Fitting a nanobody to a nuclear transport factor 2 family protein

The site on this target, a nuclear transport factor 2 family protein or one domain of it, mixes oily side chains with polar and charged ones across helix, strand and loop. A binder has to cover the oily parts while giving buried polar groups partners to replace the water they lose.

Target sequence: MIDTQEGFHKYLHDFNSGNFYDFVPKYYAEDAIFEKTGYTIHGAQNLADHFSQVLSAVVKEEITLIHYIKKDNLVAVELQIELIAIKDGFYIKDRKKGEKEIFYDTGFYNIENNKIVHARVYRRFTDRDTIDLAKMYGKE

Starting nanobody: QVQLVESGGGLVQPGRSLRLSCAASGYFFQFNRFAWYRQAPGKQRELVASINPLGDTEYADSVKGRFTISRDNGKNTVYLQMNSLKPEDTAVYYCNVDALDYWGQGTQVTVSS

All structures and binding outcomes here are computed predictions, not measurements. Numbering is sequential along each chain, with no antibody scheme. Substitutions are always in the binder, and each round is made from, and compared with, the best design so far.

Problem: Do A99G and L100F reduce the binder's affinity for the target?

Solution: Yes, predicted affinity falls sharply. In CDR3, the backbone of A99 hydrogen-bonds to target K87, while L100 rests against target Q53 and A57. The variant has no reliable docking position. Glycine may loosen the loop, or phenylalanine may crowd it. The starting design stays.

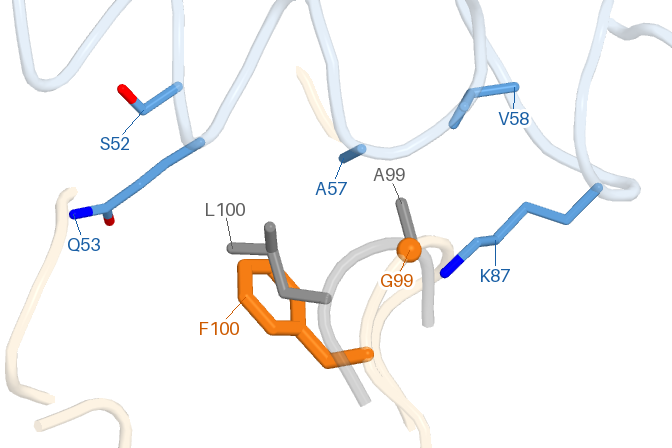
A99G and L100F near target Q53, A57 and K87, with old side chains gray, new ones orange and target residues blue. Throughout, dashed lines are the polar contacts of just the one model drawn; the text counts only contacts that most of the models share.

Problem: Identify the impact of F31Y, N52M and A99F on binding strength.

Solution: Predicted binding strength decreases greatly. F31 in CDR1 sits against target Y39, H50 and V54. N52 in CDR2 touches target F90 and hydrogen-bonds to target D94, a bond methionine's side chain cannot make. The variant cannot be placed with confidence and is dropped.

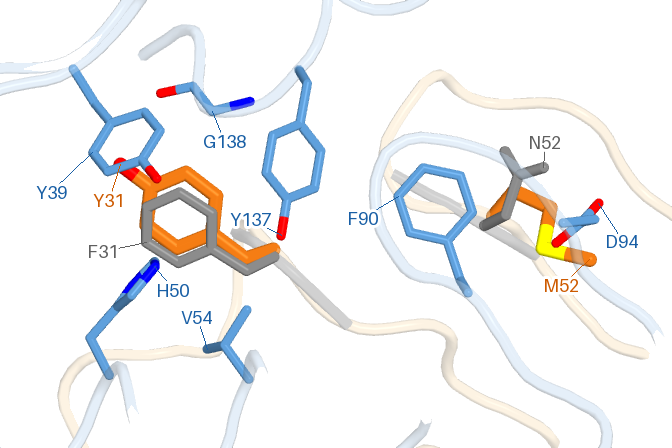
F31Y and N52M, overlaid on the earlier pose, with target Y39, H50, V54, F90 and D94.

Problem: Do F31L, R33S and L100S lower affinity?

Solution: Yes, they are predicted to lower it greatly. R33 in CDR1 forms a salt bridge with target D94, which short, neutral serine cannot replace. The other substitutions shrink hydrophobic side chains at the interface. No dependable pose emerges, and the starting design remains.

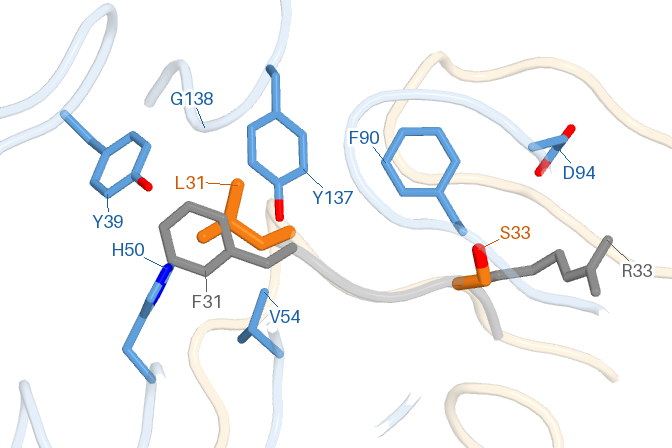
F31L and R33S, overlaid on the earlier pose, with target Y39, H50, V54 and D94.

Problem: Do Q30P and P53G leave affinity intact?

Solution: No, predicted affinity drops. Q30 in CDR1 has no stable contact, while P53 in CDR2 leans on target F90. Adding one proline and removing another could reshape both loops, though the uncertain pose cannot confirm this. Neither is kept.

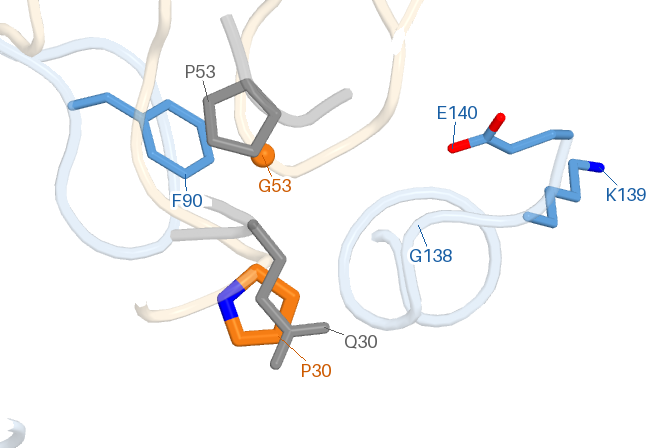
Q30P and P53G beside target F90, G138, K139 and E140.

Problem: Do R33V, L54V and L100Y hurt binding?

Solution: Yes, modelled binding suffers badly. Valine removes the charge that pairs R33 with target D94 and shortens L54, a CDR2 residue lying against target F90. Tyrosine adds bulk where L100 meets the target helix. The variant finds no convincing placement and is set aside.

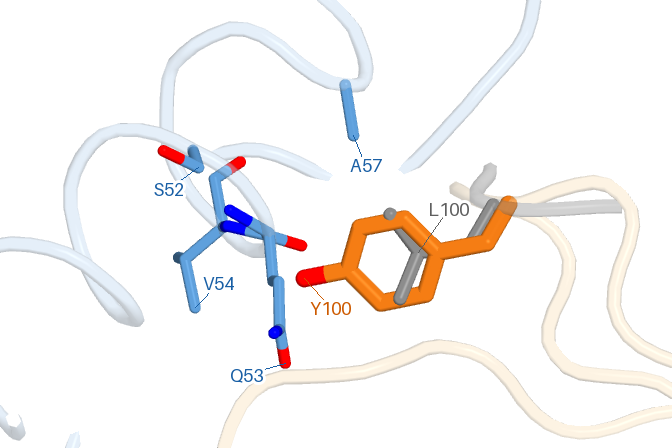
L100Y, overlaid on the earlier pose, near target Q53 and A57.

Problem: Do Y27M, N52S and L54A reduce affinity?

Solution: Yes, computed affinity seems to decrease steeply. Y27 in CDR1 lies along target N46, D49 and H50, hydrogen-bonding to the histidine. The new contacts are uncertain, but shortening both N52 and L54 may leave target F90 poorly covered. The starting design holds.

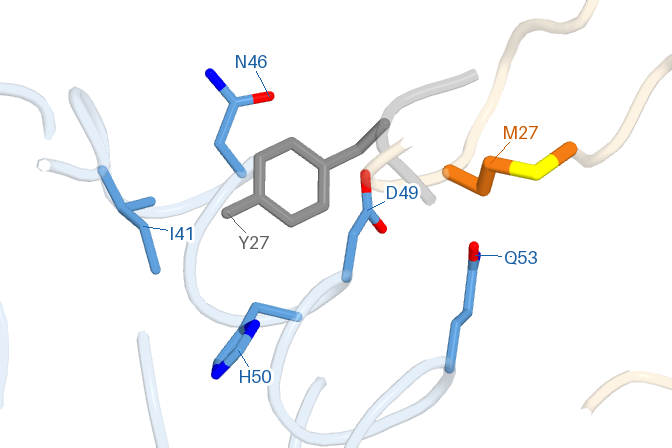
Y27M beside target N46, D49 and H50.

Problem: Identify the impact of R33L and L54W on binding strength.

Solution: Binding is predicted to be far weaker. Leucine cannot form R33's salt bridge to target D94, and tryptophan is much larger than the leucine that meets target F90. With no trustworthy pose, their effects cannot be separated, and both are discarded.

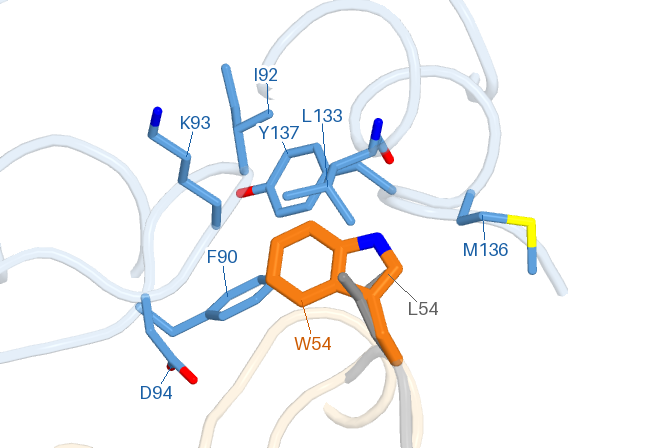
L54W, overlaid on the earlier pose, near target F90, I92 and D94.

Problem: Do Y27H, F31W and L54F lower affinity?

Solution: Yes, predicted affinity is much lower. Each puts a different ring at an existing contact: Y27 and F31 flank target H50, and L54 meets target F90. The docking becomes unreliable, suggesting that aromatic character alone does not ensure a fit. None carries forward.

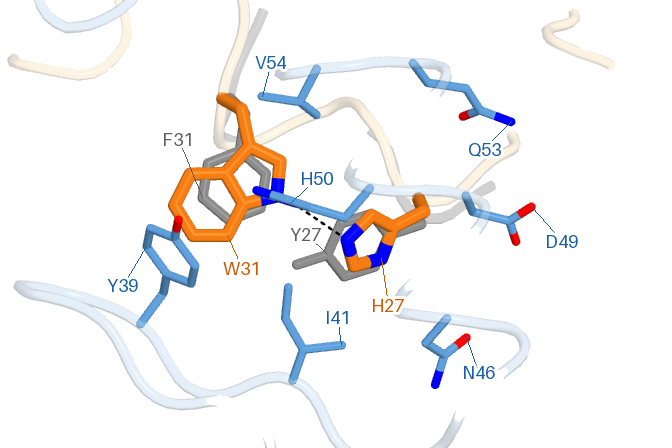
Y27H and F31W around target Y39, D49, H50 and V54.

Problem: Do P53R, A99E and L100Y leave affinity intact?

Solution: No, expected affinity drops heavily. Arginine replaces the compact ring against target F90, and tyrosine enlarges the side chain facing target Q53 and A57. Glutamate could in principle pair with target K87, but no credible pose shows it doing so. The starting design is retained.

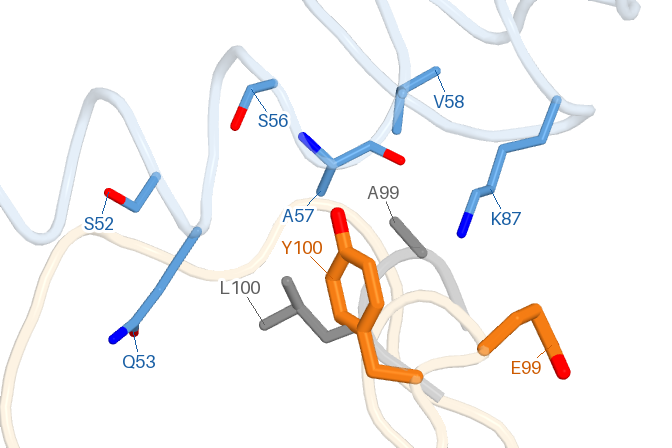
A99E and L100Y, overlaid on the earlier pose, near target Q53, A57 and K87.

Problem: Do Q30W and N52L hurt binding?

Solution: Yes, predicted binding is much worse. Q30 has no steady contact to lose, whereas leucine gives up N52's hydrogen bond to target D94. That loss is a plausible cause, although the variant's placement is unresolved and tryptophan could also interfere. Both are left behind.

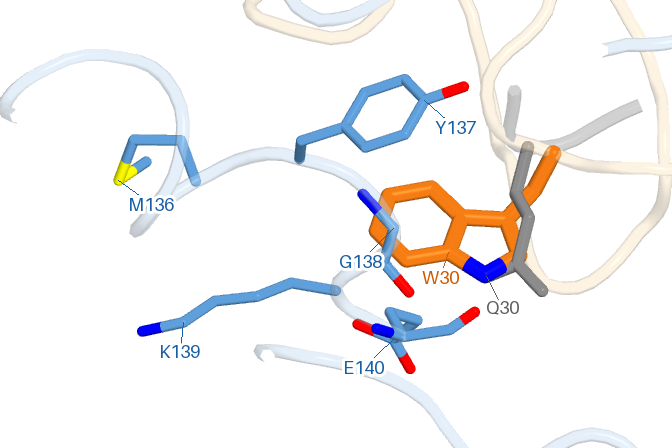
Q30W, overlaid on the earlier pose, near target M136, Y137 and G138.

Problem: Do Y27D, F28I and N32I reduce affinity?

Solution: No, predicted affinity increases greatly, and this becomes the best design so far. In CDR1, F28 only grazes target Q53, but I28 settles against target D49, Q53 and V54. I32, like N32, merely brushes target Q53 and V54, and binder R33 gains contact with target G89.

D27 still touches target N46 and D49, but loses the tyrosine's contact and hydrogen bond with target H50 and brings a negative charge near target D49. The branched isoleucine at 28 may fit the helix well enough to outweigh those costs, though no substitution is tested alone.

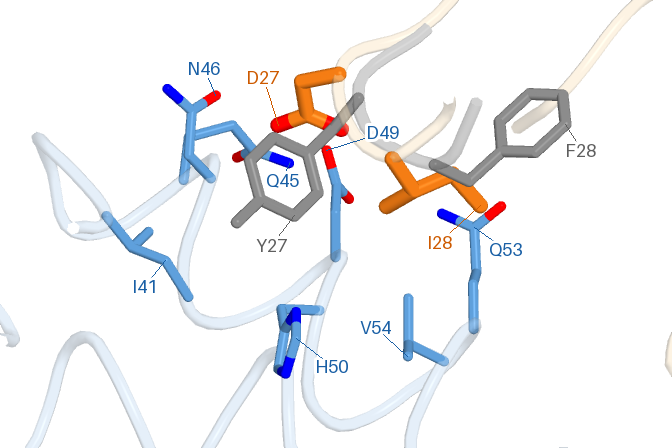
Y27D and F28I along target N46, D49, H50, Q53 and V54.

Problem: Identify the impact of D27Y, I28E and F31L on binding strength.

Solution: Modelled binding strength decreases sharply. The restored Y27 finds no steady contact. E28 touches target Y39 instead of D49, Q53 and V54, while L31 keeps target Y39 but loses H50 and V54. CDR1 appears to lose its hold on the helix, so the round 11 design stays.

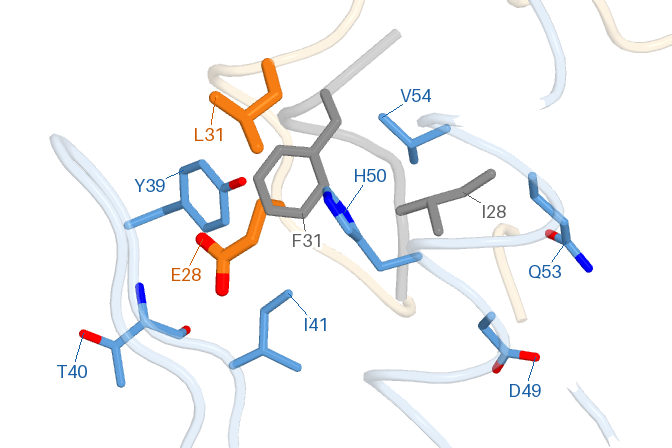
I28E and F31L near target Y39, D49, H50, Q53 and V54.

Problem: Do I28V and N52V lower affinity?

Solution: Yes, by a large predicted margin. Valine has less reach than I28 toward target D49, Q53 and V54, and cannot supply N52's hydrogen bond to target D94. Either loss could matter, but the pose is too uncertain to say. Neither is adopted.

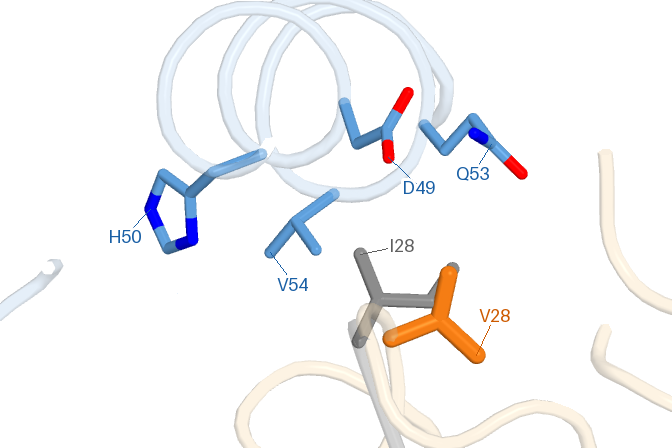
I28V, overlaid on the earlier pose, beside target D49, Q53 and V54.

Problem: Do F31L and A99Y leave affinity intact?

Solution: No, computed affinity drops a long way. L31 again keeps target Y39 while losing H50 and V54. Y99 touches target A57 and hydrogen-bonds to target Q53, but the backbone bond to target K87 is gone. Binder D27 and I28 both leave target D49.

Other contacts appear, including a hydrogen bond from D27 to target N46 and firmer contact between I32 and target V54. These apparently cannot replace what is lost, and the round 11 design stands.

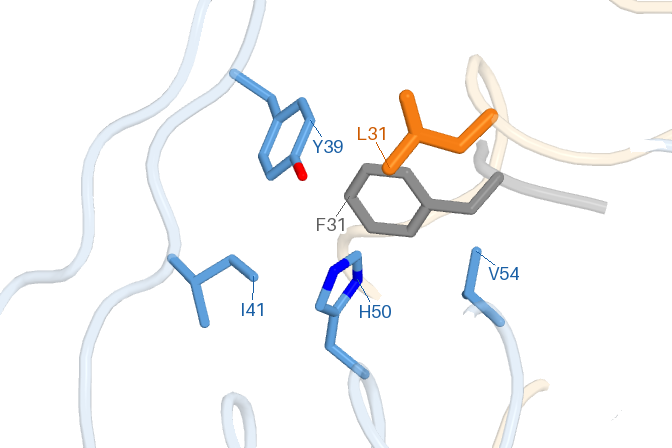
F31L among target Y39, I41, H50 and V54.

Problem: Do P53N and A99V hurt binding?

Solution: Yes, they are expected to hurt it severely. Asparagine puts a polar group where proline meets target F90, and valine adds branching beside the backbone that bonds to target K87. Both could disturb loop shape. The variant lacks a reliable pose and is dropped.

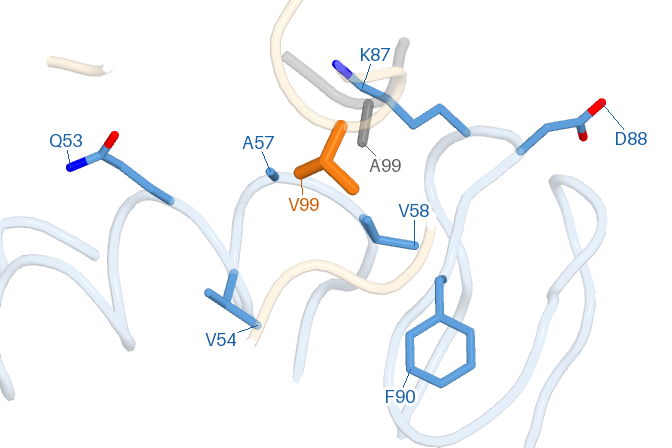
A99V, overlaid on the earlier pose, near target A57, V58 and K87.

Problem: Do E58K and Y102H reduce affinity?

Solution: No, predicted affinity increases, making this the best design so far. Position 58 in CDR2 has no stable contact before or after. In CDR3, H102 loses the tyrosine's faint touch on target Q53, and L100 loses target A57. The contacts do not explain the gain. A more positive binder might suit the site's aspartates, but that is conjecture.

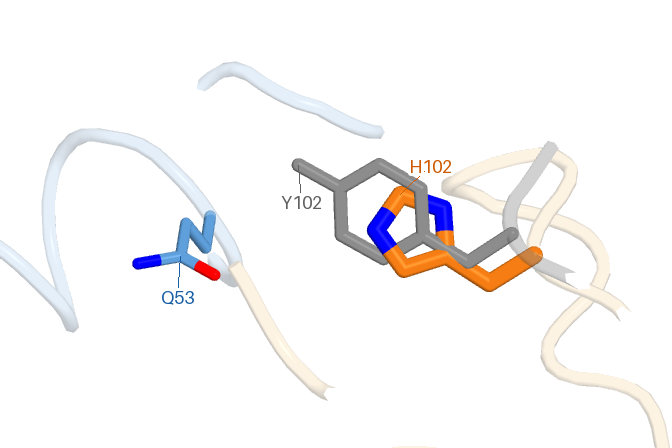
Y102H near target Q53.

Problem: Identify the impact of I28F and P53G on binding strength.

Solution: Predicted binding strength decreases greatly. Phenylalanine returns in place of the isoleucine lying on target D49, Q53 and V54, and glycine removes the ring against target F90. No firm pose results. This is consistent with a preference for I28, but P53G also appears in the weaker round 4 variant. The round 16 design stays.

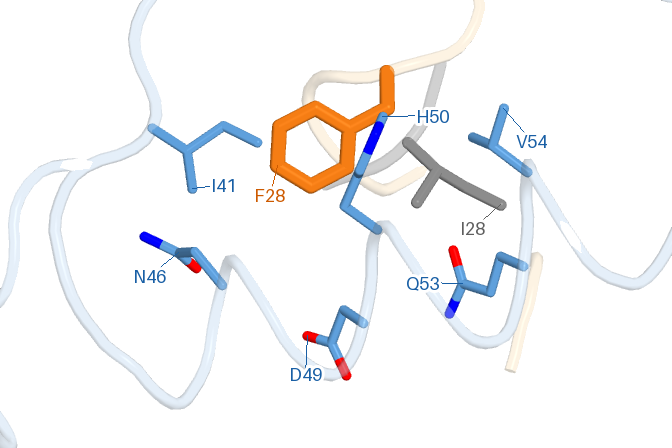
I28F beside target D49, H50, Q53 and V54.

Problem: Do R33L, L54I and D98N lower affinity?

Solution: Yes, they lower predicted affinity greatly, and the binder shifts position. L33 touches target F90 but gives up target G89 and the salt bridge to target D94, and N52 loses its packing against D94 too. I54 keeps target F90 and adds M136. In CDR3, D98 only skims target D88 and G89, whereas N98 touches target V58 and makes hydrogen bonds involving backbone atoms with target Q53 and K87. These additions apparently fail to offset the shift and the lost charge pair, so none is kept.

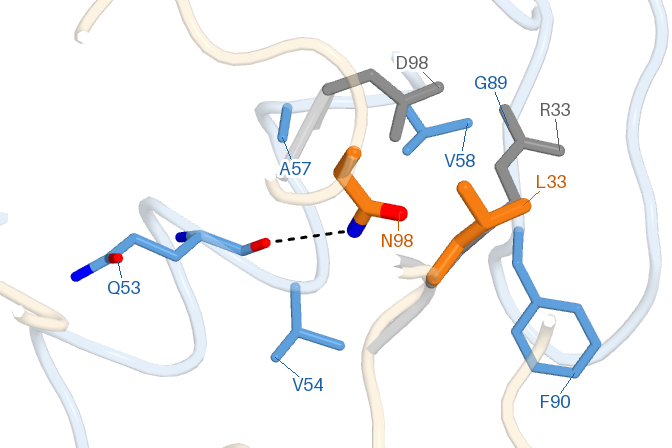
R33L and D98N, with the old binder overlaid on the new pose, near target Q53, V58, G89 and F90.

The best design overall comes from round 16 and carries Y27D, F28I, N32I, E58K and Y102H. Its interface is modelled with confidence, and it is predicted to bind far better than the starting nanobody.

Final sequence: QVQLVESGGGLVQPGRSLRLSCAASGDIFQFIRFAWYRQAPGKQRELVASINPLGDTKYADSVKGRFTISRDNGKNTVYLQMNSLKPEDTAVYYCNVDALDHWGQGTQVTVSS

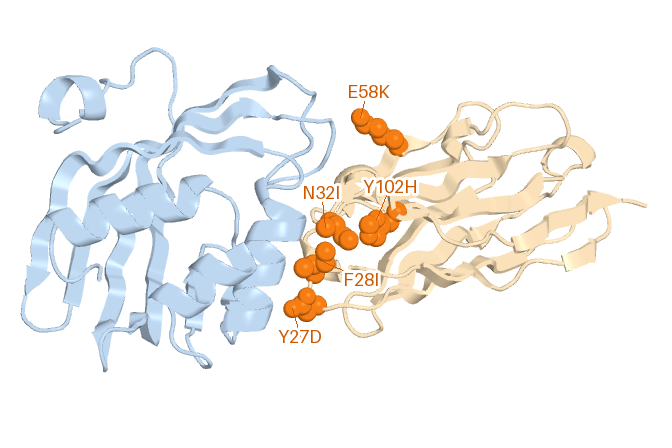
The final complex, with the target pale blue, the binder pale orange and side chains that differ from the start as orange spheres.

Since every round changes several residues, the preferences at single positions are inferences. At the target helix, the predictions favor isoleucine at binder position 28, against target D49, Q53 and V54, and phenylalanine at 31, spanning target Y39, H50 and V54. Aspartate at 27 is tolerated despite the neighboring like charge.

At the target loop, they favor a positive R33 and a hydrogen-bonding N52 facing target D94, with compact, hydrophobic P53 and L54 against target F90. In CDR3, they favor a small A99 whose backbone reaches target K87, and leucine at 100 against target Q53.

The predictions argue against removing the partners of target D94, resizing F31, replacing P53, or putting bulky rings at binder positions 54, 99 and 100. They also discourage trading these established contacts for new ones nearby.